# Fitting a nanobody to the surface of EPIC1

How does a binder grip a surface where oily side chains sit among charged ones? This site on EPIC1, a cystatin-like cysteine protease inhibitor from Phytophthora, places proline and methionine beside glutamates on a helix, with a strand and a loop nearby. Covering nonpolar atoms is generally favorable, but stripping water from their polar neighbors has a cost.

The target sequence: MTFLRPILALLAATALVTTSAQVDGGYSKKEVTPEDMELLQKAQSNVSAYNSDVTSRICYLKVDSLETQVVSGENYKFHVSGCSVNSDNELGGCANQNCESSKYDIVIYSQSWTNTLEVTSITPVK

The starting nanobody: QVQLVESGGGLVQAGGSLRLSCAASGSISSISFIGWYRQAPGKQRELVAAIARSGETAYADSVKGRFTLSRDNAKNTVYLQMNSLKPEDTAVYYCNVLRRSDYWGQGTQVTVSS

The two are predicted to dock like this:
């Protein structure tokens, strides 16, 4: 009866390839998919999806980039080039391609298991 | 209000091309979003390409670089040009607007043989 336990250590240095995207505020860059465009259209073109304190009304000409943040659900931050509009039927993609564009951040909260979709901010960007 | 009708499907060899059409009964310049969806037997319907009113497009990774959306406002038609087709692209293809997601046309069958 012999208790021989070789201490073999050693572990692996598993080569952890750490890829870090530097994302301020816990956001990660994401390629824009057709599903992301569908989400943007569902939320941003529909004033019923807006939080009551969101008063900016824009149309977007181009989605310049997208970042997402995992919360209880997901925040989508769309970096868009777009224009101010005066009515709710102008929300979504811009019909007038020649409007004076500015940069905006559109934040949309999504929680798919409750069918929650909410525009939480629209902020001009310098 | 605007009805969308798919056409242009067919049987094609792998590596071949097809152009699908999504013809509207009215002006497509007022339509805020048009998506191309596909459904293979036994699979869920998936969105593969989309075009916004602004002309912005996006594509699923499985078709990016091979499929191209375009609009022809004079013909009230959105096209899906499908190049370098693979057997995995075999499906019924549908176009639809976002707000009518419960209303699907008959679609157009695409069959890619190897």
């Amino acid at each position: 009866m012999t208790f021989l336990r070789p201490i073999l250590a050693l572990l692996a240095a598993t080569a952890l390839v750490t890829t870090s995207a530097q994302v301020d505020g816990g956001y990660s860059k994401k390629e824009v998919t057709p599903e992301d465009m569908e989400l943007l259209q569902k939320a941003q073109s529909n004033v019923s999806a807006y939080n009551s304190d969101v008063t900016s009304r824009i149309c977007y000409l181009k989605v310049d980039s997208l970042e997402t943040q995992v919360v209880s659900g997901e925040n989508y931050k769309f970096h868009v080039s777009g224009c101010s509009v005066n009515s709710d039927n102008e929300l979504g993609g811009c019909a007038n391609q020649n409007c004076e564009s500015s940069k905006y951040d559109i934040v949309i909260y999504s929680q798919s298991w409750t069918n929650t979709l909410e525009v939480t901010s629209i902020t001009p960007v310098k | 209000q605007v009805q969308l009708v798919e056409s242009g499907g067919g049987l094609v060899q792998a590596g071949g091309s097809l152009r699908l059409s999504c013809a509207a009964s009215g002006s497509i310049s007022s339509i805020s979003f048009i998506g191309w969806y596909r459904q293979a037997p036994g699979k869920q319907r998936e969105l593969v390409a989309a075009i916004a009113r602004s002309g912005e497009t996006a594509y699923a990774d499985s078709v990016k670089g091979r499929f191209t959306l375009s609009r022809d406002n004079a013909k009230n038609t959105v096209y899906l040009q499908m190049n370098s087709l693979k057997p995995e692209d075999t499906a019924v293809y549908y176009c639809n607007v976002l707000r009518r997601s419960d209303y699907w046309g008959q679609g157009t069958q695409v069959t890619v043989s190897s």

Numbering runs sequentially along each chain, without an antibody scheme. All structures and binding outcomes here come from computer models rather than measurements. Each mutant is built on and compared with the current lead, initially the starting nanobody.

## CDR3 and the target helix

What do S54R and L98I do together?

Prediction: The mutant is predicted to bind far worse. Binder Ser54 hydrogen-bonds to the backbone of target Leu61, while binder Leu98 rests against target Glu38, Gln41 and Lys42. With both replaced, no reliable binding arrangement emerges. Arginine may crowd the serine's site, though the two effects cannot be separated.

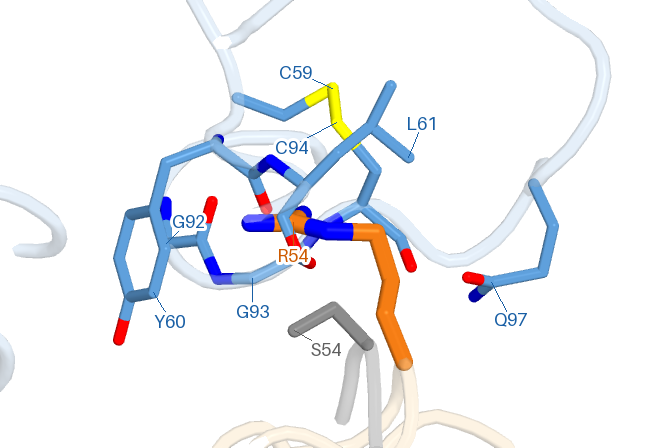
S54R overlaid on the lead's pose, with the old side chain gray, the new one orange, and target residues including Leu61 and Gly93 blue. Only one of the repeated predictions is pictured each time, with dashes for its possible hydrogen bonds; the text follows the consensus of the predictions, so the two can differ.

How about F33I, A52F and L98A?

Prediction: Much worse binding is expected, and the nanobody's placement becomes uncertain. Binder Phe33 originally covers target Met37, Glu38 and Gln41, and binder Ala52 meets target Tyr60. The replacements plausibly thin the coverage of the helix while crowding the strand.

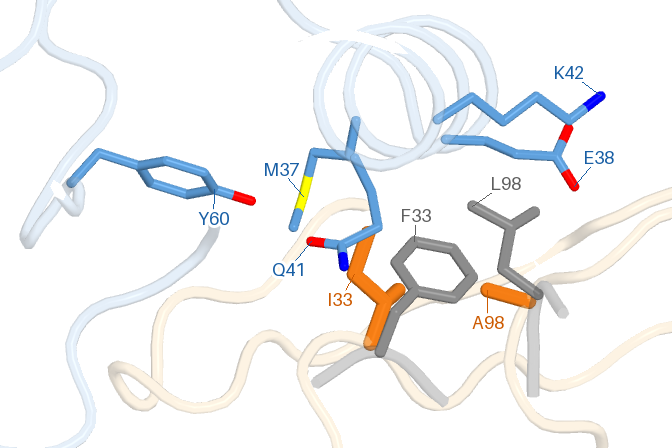
F33I and L98A on the lead's pose, beside target Met37, Glu38, Gln41 and Lys42.

What does L98N do alone?

Prediction: This mutant is predicted to bind about as well as the lead. Asparagine only grazes target Glu38 and Lys42, but binder Arg99 now leans on that glutamate, perhaps compensating for the lost leucine. Binder Asp61 also approaches the similarly charged target Glu31. The replacement is not kept.

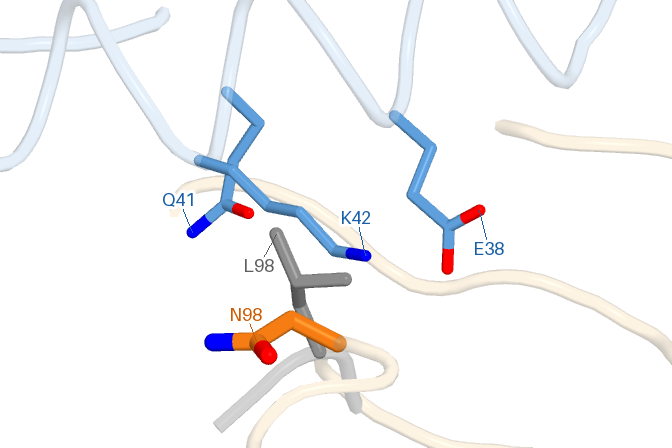
L98N beside target Glu38, Gln41 and Lys42.

## CDR2 across helix, strand and loop

What follows from F33Y, R53Q and Y59N?

Prediction: Modelled binding is far worse, with no dependable pose. In the lead, binder Arg53 hydrogen-bonds to the backbone of target Leu91 and Gly93. The shorter glutamine might miss these partners, but the added hydroxyl at binder position 33 or the lost ring at 59 could also matter.

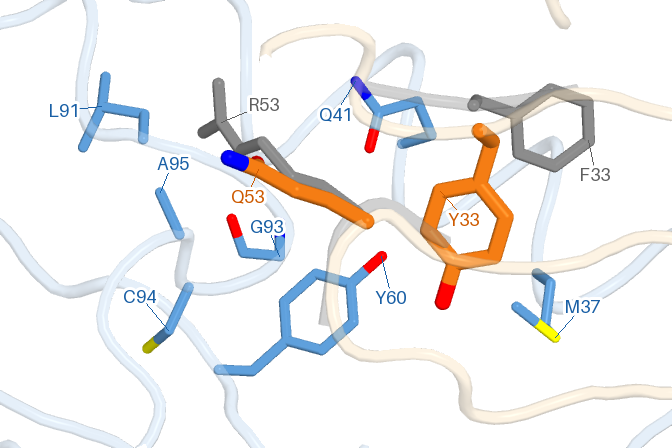
F33Y and R53Q on the lead's pose, with target Met37, Gln41, Leu91 and Gly93.

And Y59R by itself?

Prediction: It is predicted to bind far worse. Binder Tyr59 only brushes target Thr33 and Pro34, yet the arginine mutant cannot be placed reliably. Those light contacts do not explain the loss; the tyrosine may support the nanobody's own structure.

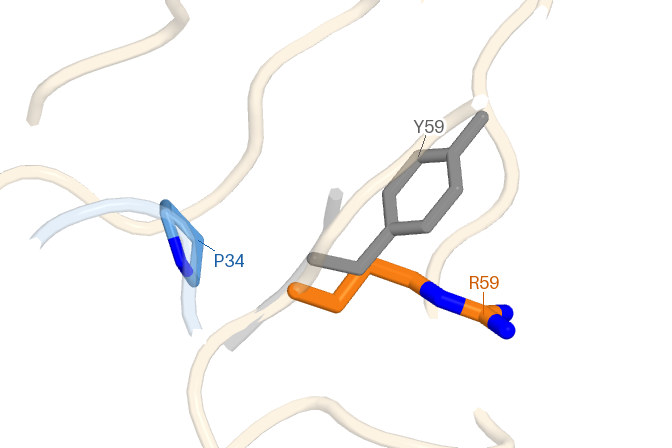
Y59R near target Pro34.

What happens with A50I and A58V?

Prediction: The pair is expected to bind much worse. Both binder alanines touch target Pro34, and the one at 58 also meets target Thr33 and Met37. The larger, branched side chains yield no convincing complex in this background, leaving their contacts unknown.

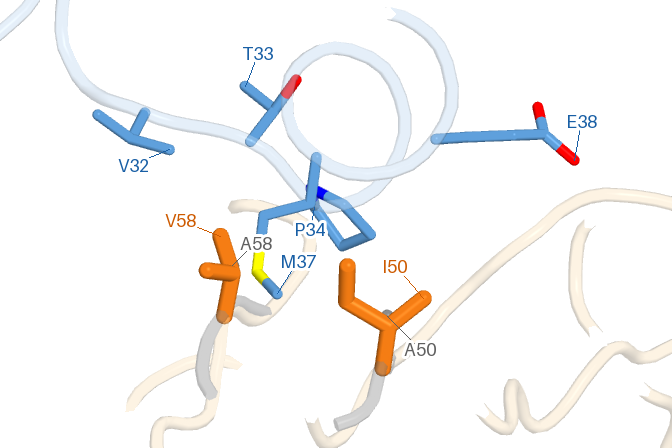
A50I and A58V on the lead's pose, around target Thr33, Pro34 and Met37.

How do A52F, S54D and E56D fare?

Prediction: Computed binding is far worse, and the docking is unresolved. In the lead, these binder positions touch target Tyr60, Leu61 and Lys62, respectively. Added bulk, a new negative charge and a shorter reach could each disturb the fit along this strand.

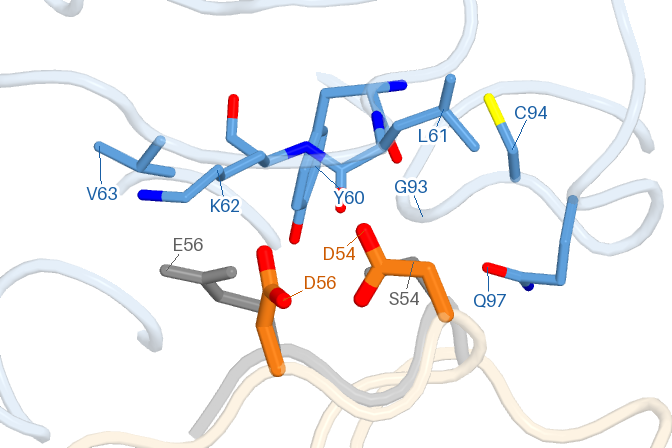
S54D and E56D on the lead's pose, near target Leu61, Lys62 and Gly93.

What about R53S with R99E?

Prediction: Predicted binding is essentially unchanged. Binder Ser53 keeps a hydrogen bond to the backbone of target Gly93, though the contacts with target Leu91 and Ala95 disappear. Binder position 99 has no consistent partner before or after. The starting nanobody remains the current lead.

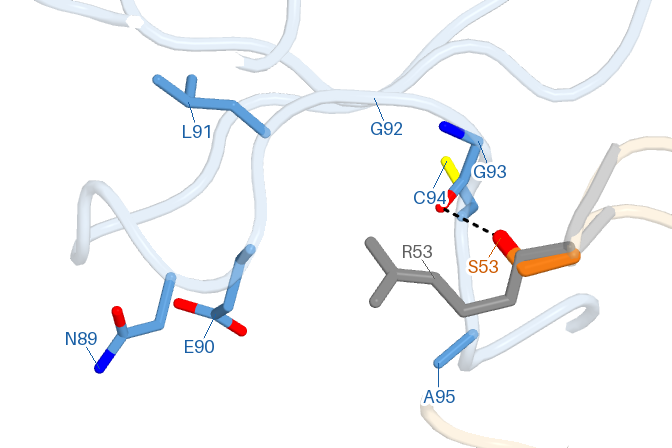
R53S beside target Leu91, Gly93 and Ala95.

## Around target Pro34 and Glu38

What if A50I, A58V and L98N are combined?

Prediction: This mutant is predicted to bind better, and it becomes the current lead. Binder Ile50 adds target Met37 to its contacts, and binder Val58 adds target Val32. Binder Asn98 has no lasting contact, while its neighbor Arg99 settles against target Glu38. Binder Glu56 trades target Met37 for a backbone hydrogen bond with target Val63, and binder Ala52 eases off target Tyr60.

Only L98N separates this mutant from the unfavorable A50I and A58V pair, yet alone it changes little. Releasing the leucine's hold may let the nanobody shift to accommodate the larger side chains.

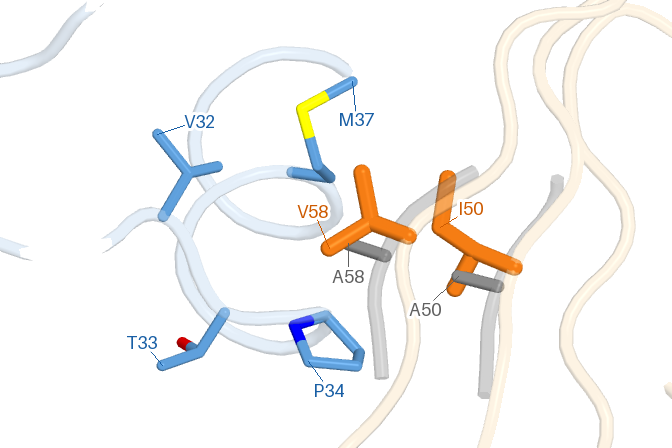
A50I and A58V with target Val32, Thr33, Pro34 and Met37.

Where do S32G and R99N take the design?

Prediction: Better binding is expected, and both replacements carry forward. Binder position 32 gives up its hydrogen bond to target Gln41, while binder Asn99 gains one to target Glu38. An amide is a suitable donor for a carboxylate, which may help, although neither replacement is tested alone.

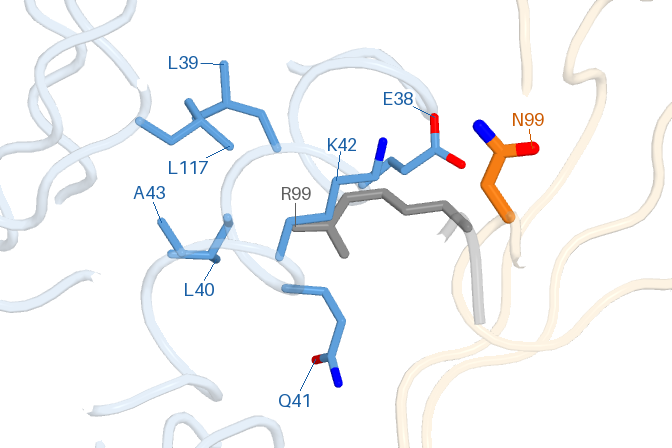
R99N near target Glu38, Gln41 and Lys42.

## The CDR2 tip and the target backbone

What comes of A52F, R53K and E56R?

Prediction: The trio is predicted to bind far worse, with no trustworthy pose. In the current lead, binder Arg53 hydrogen-bonds to the backbone of target Glu90, Leu91 and Gly93, a network lysine may not reproduce. E56R could also put positive charge against target Lys62, and A52F again adds bulk.

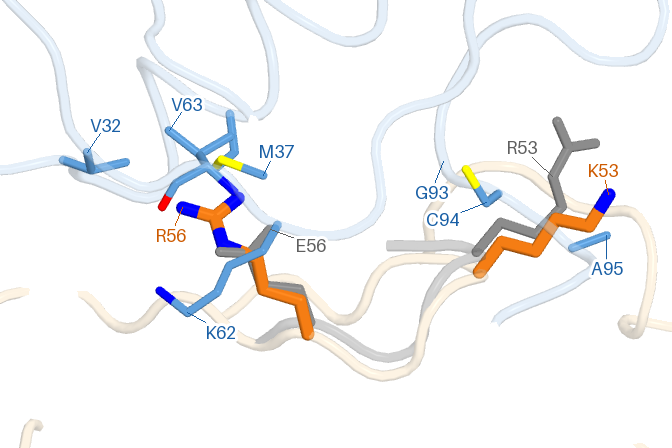
R53K and E56R on the lead's pose, with target Lys62, Val63 and Gly93.

How does the interface respond to F33L and S54T?

Prediction: Modelled binding is much worse. Binder Leu33 retains target Met37 and Gln41 but loses Glu38. Binder Thr54 touches target Gln97 and lacks the serine's hydrogen bond to target Leu61, while binder Arg53 loses its bonds to target Glu90 and Leu91. Even conservative replacements appear able to unsettle neighboring contacts.

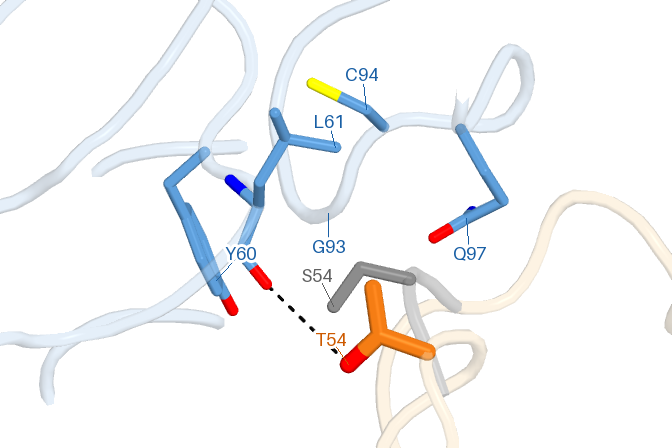
S54T among target Leu61, Gly93 and Gln97.

What about I50M, S54R and E56L?

Prediction: This combination is expected to bind far worse, and its orientation is uncertain. Binder Ser54 and Glu56 normally bond to the backbone of target Leu61 and Val63. Leucine's side chain cannot hydrogen-bond, arginine may be too long, and methionine could alter the fit over target Pro34.

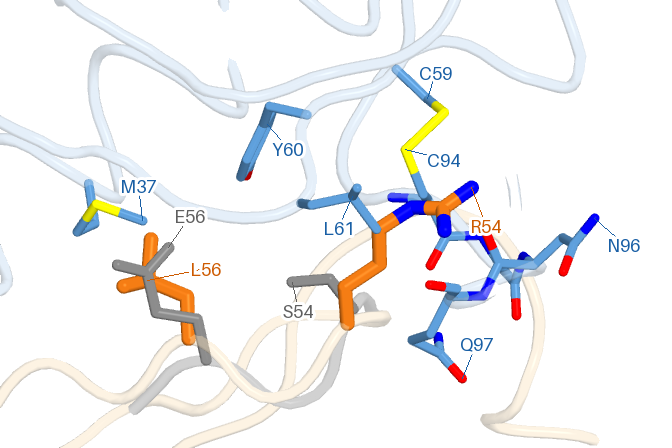
S54R and E56L on the lead's pose, near target Met37, Tyr60 and Leu61.

What happens when R53S accompanies V58A?

Prediction: Far worse binding is predicted, without a credible pose. Shortening both side chains puts at risk the arginine's bonds to the target loop and the valine's coverage of target Val32, Thr33, Pro34 and Met37. Since an earlier mutant tolerates R53S, the cause may be V58A or the changed background.

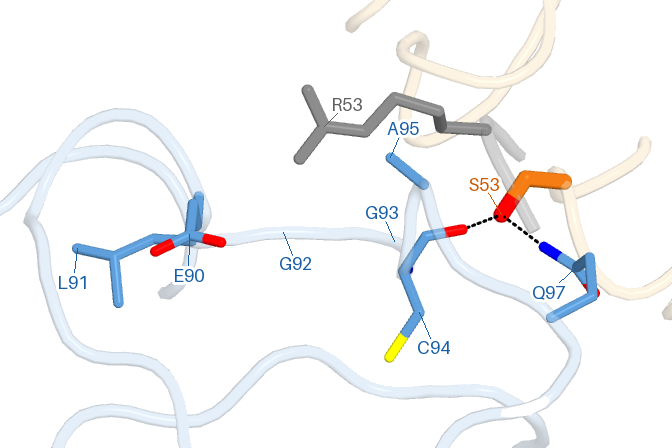
R53S facing target Glu90, Leu91 and Gly93.

## The helix face and the neighboring strand

What does I50V do?

Prediction: It is predicted to bind better and joins the current lead. Binder Val50 keeps both target Pro34 and Met37 with one carbon fewer, while binder Arg53 loses its bond to target Glu90. The contacts offer no clear explanation, though valine may fit with less strain.

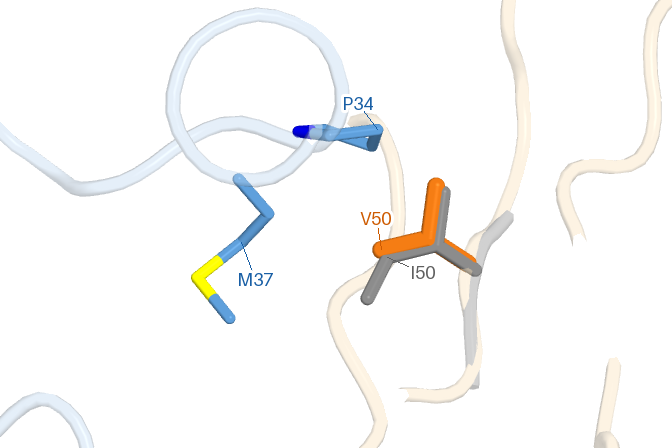
I50V against target Pro34 and Met37.

How do E56D, N98L and S101G play out?

Prediction: Computed binding is far worse. Binder Asp56 lacks the bond to target Val63 and scarcely reaches Lys62. Binder Leu98 spreads over target Met37, Glu38 and Gln41, where the lead's asparagine touches only Glu38. Meanwhile, binder Phe33 swaps target Glu38 and Gln41 for Tyr60 and Gly93, perhaps displaced by the leucine. Binder position 101 has no steady partner either way.

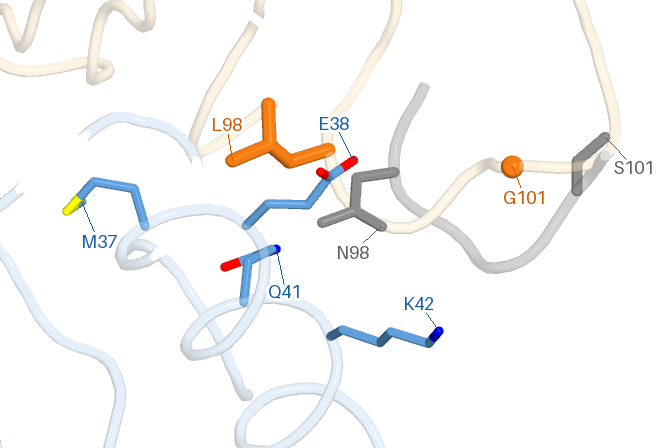
N98L and S101G with target Met37, Glu38, Gln41 and Lys42.

What does S54D do on its own?

Prediction: The mutant is predicted to bind far worse and has no reliable placement. Binder Ser54 nestles against target Leu61 and Gly93. Charged aspartate cannot donate a hydrogen bond as a hydroxyl can, and it is costly to bury, so it probably suits this backbone site poorly.

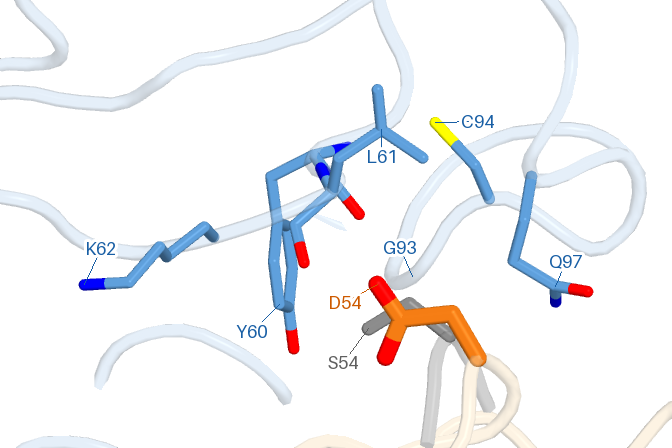
S54D on the lead's pose, beside target Leu61 and Gly93.

## The whole interface

The best design carries S32G, A50V, A58V, L98N and R99N, and is predicted to bind far better than the start, with a confidently modelled interface.

Its sequence: QVQLVESGGGLVQAGGSLRLSCAASGSISSIGFIGWYRQAPGKQRELVAVIARSGETVYADSVKGRFTLSRDNAKNTVYLQMNSLKPEDTAVYYCNVNNRSDYWGQGTQVTVSS

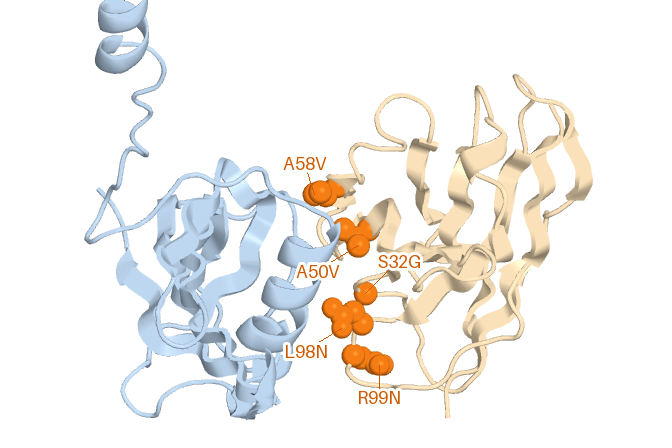
The final complex, with the target pale blue, the binder pale orange and side chains that differ from the start as orange spheres.

The predictions favor compact nonpolar side chains over target Pro34 and Met37: valines at binder positions 50 and 58, accompanied by asparagine at 98. Binder Phe33 and Leu47 also cover the helix. Polar partners meet the acidic residues, with binder Tyr37 hydrogen-bonding to target Glu38 and binder Lys64 forming a salt bridge with target Glu31.

Along the strand and loop, the models favor a binder with small Ala52 and with Arg53, Ser54 and Glu56 bonding to the target backbone. They disfavor aspartate at binder position 54 and arginine at 59. Phenylalanine at 52 and replacements of Phe33 or Glu56 also look risky, although that evidence comes only from combinations. Overall, the predictions favor moderate bulk over the helix, a small hydroxyl beside the strand, and enough polar reach to meet the exposed backbone.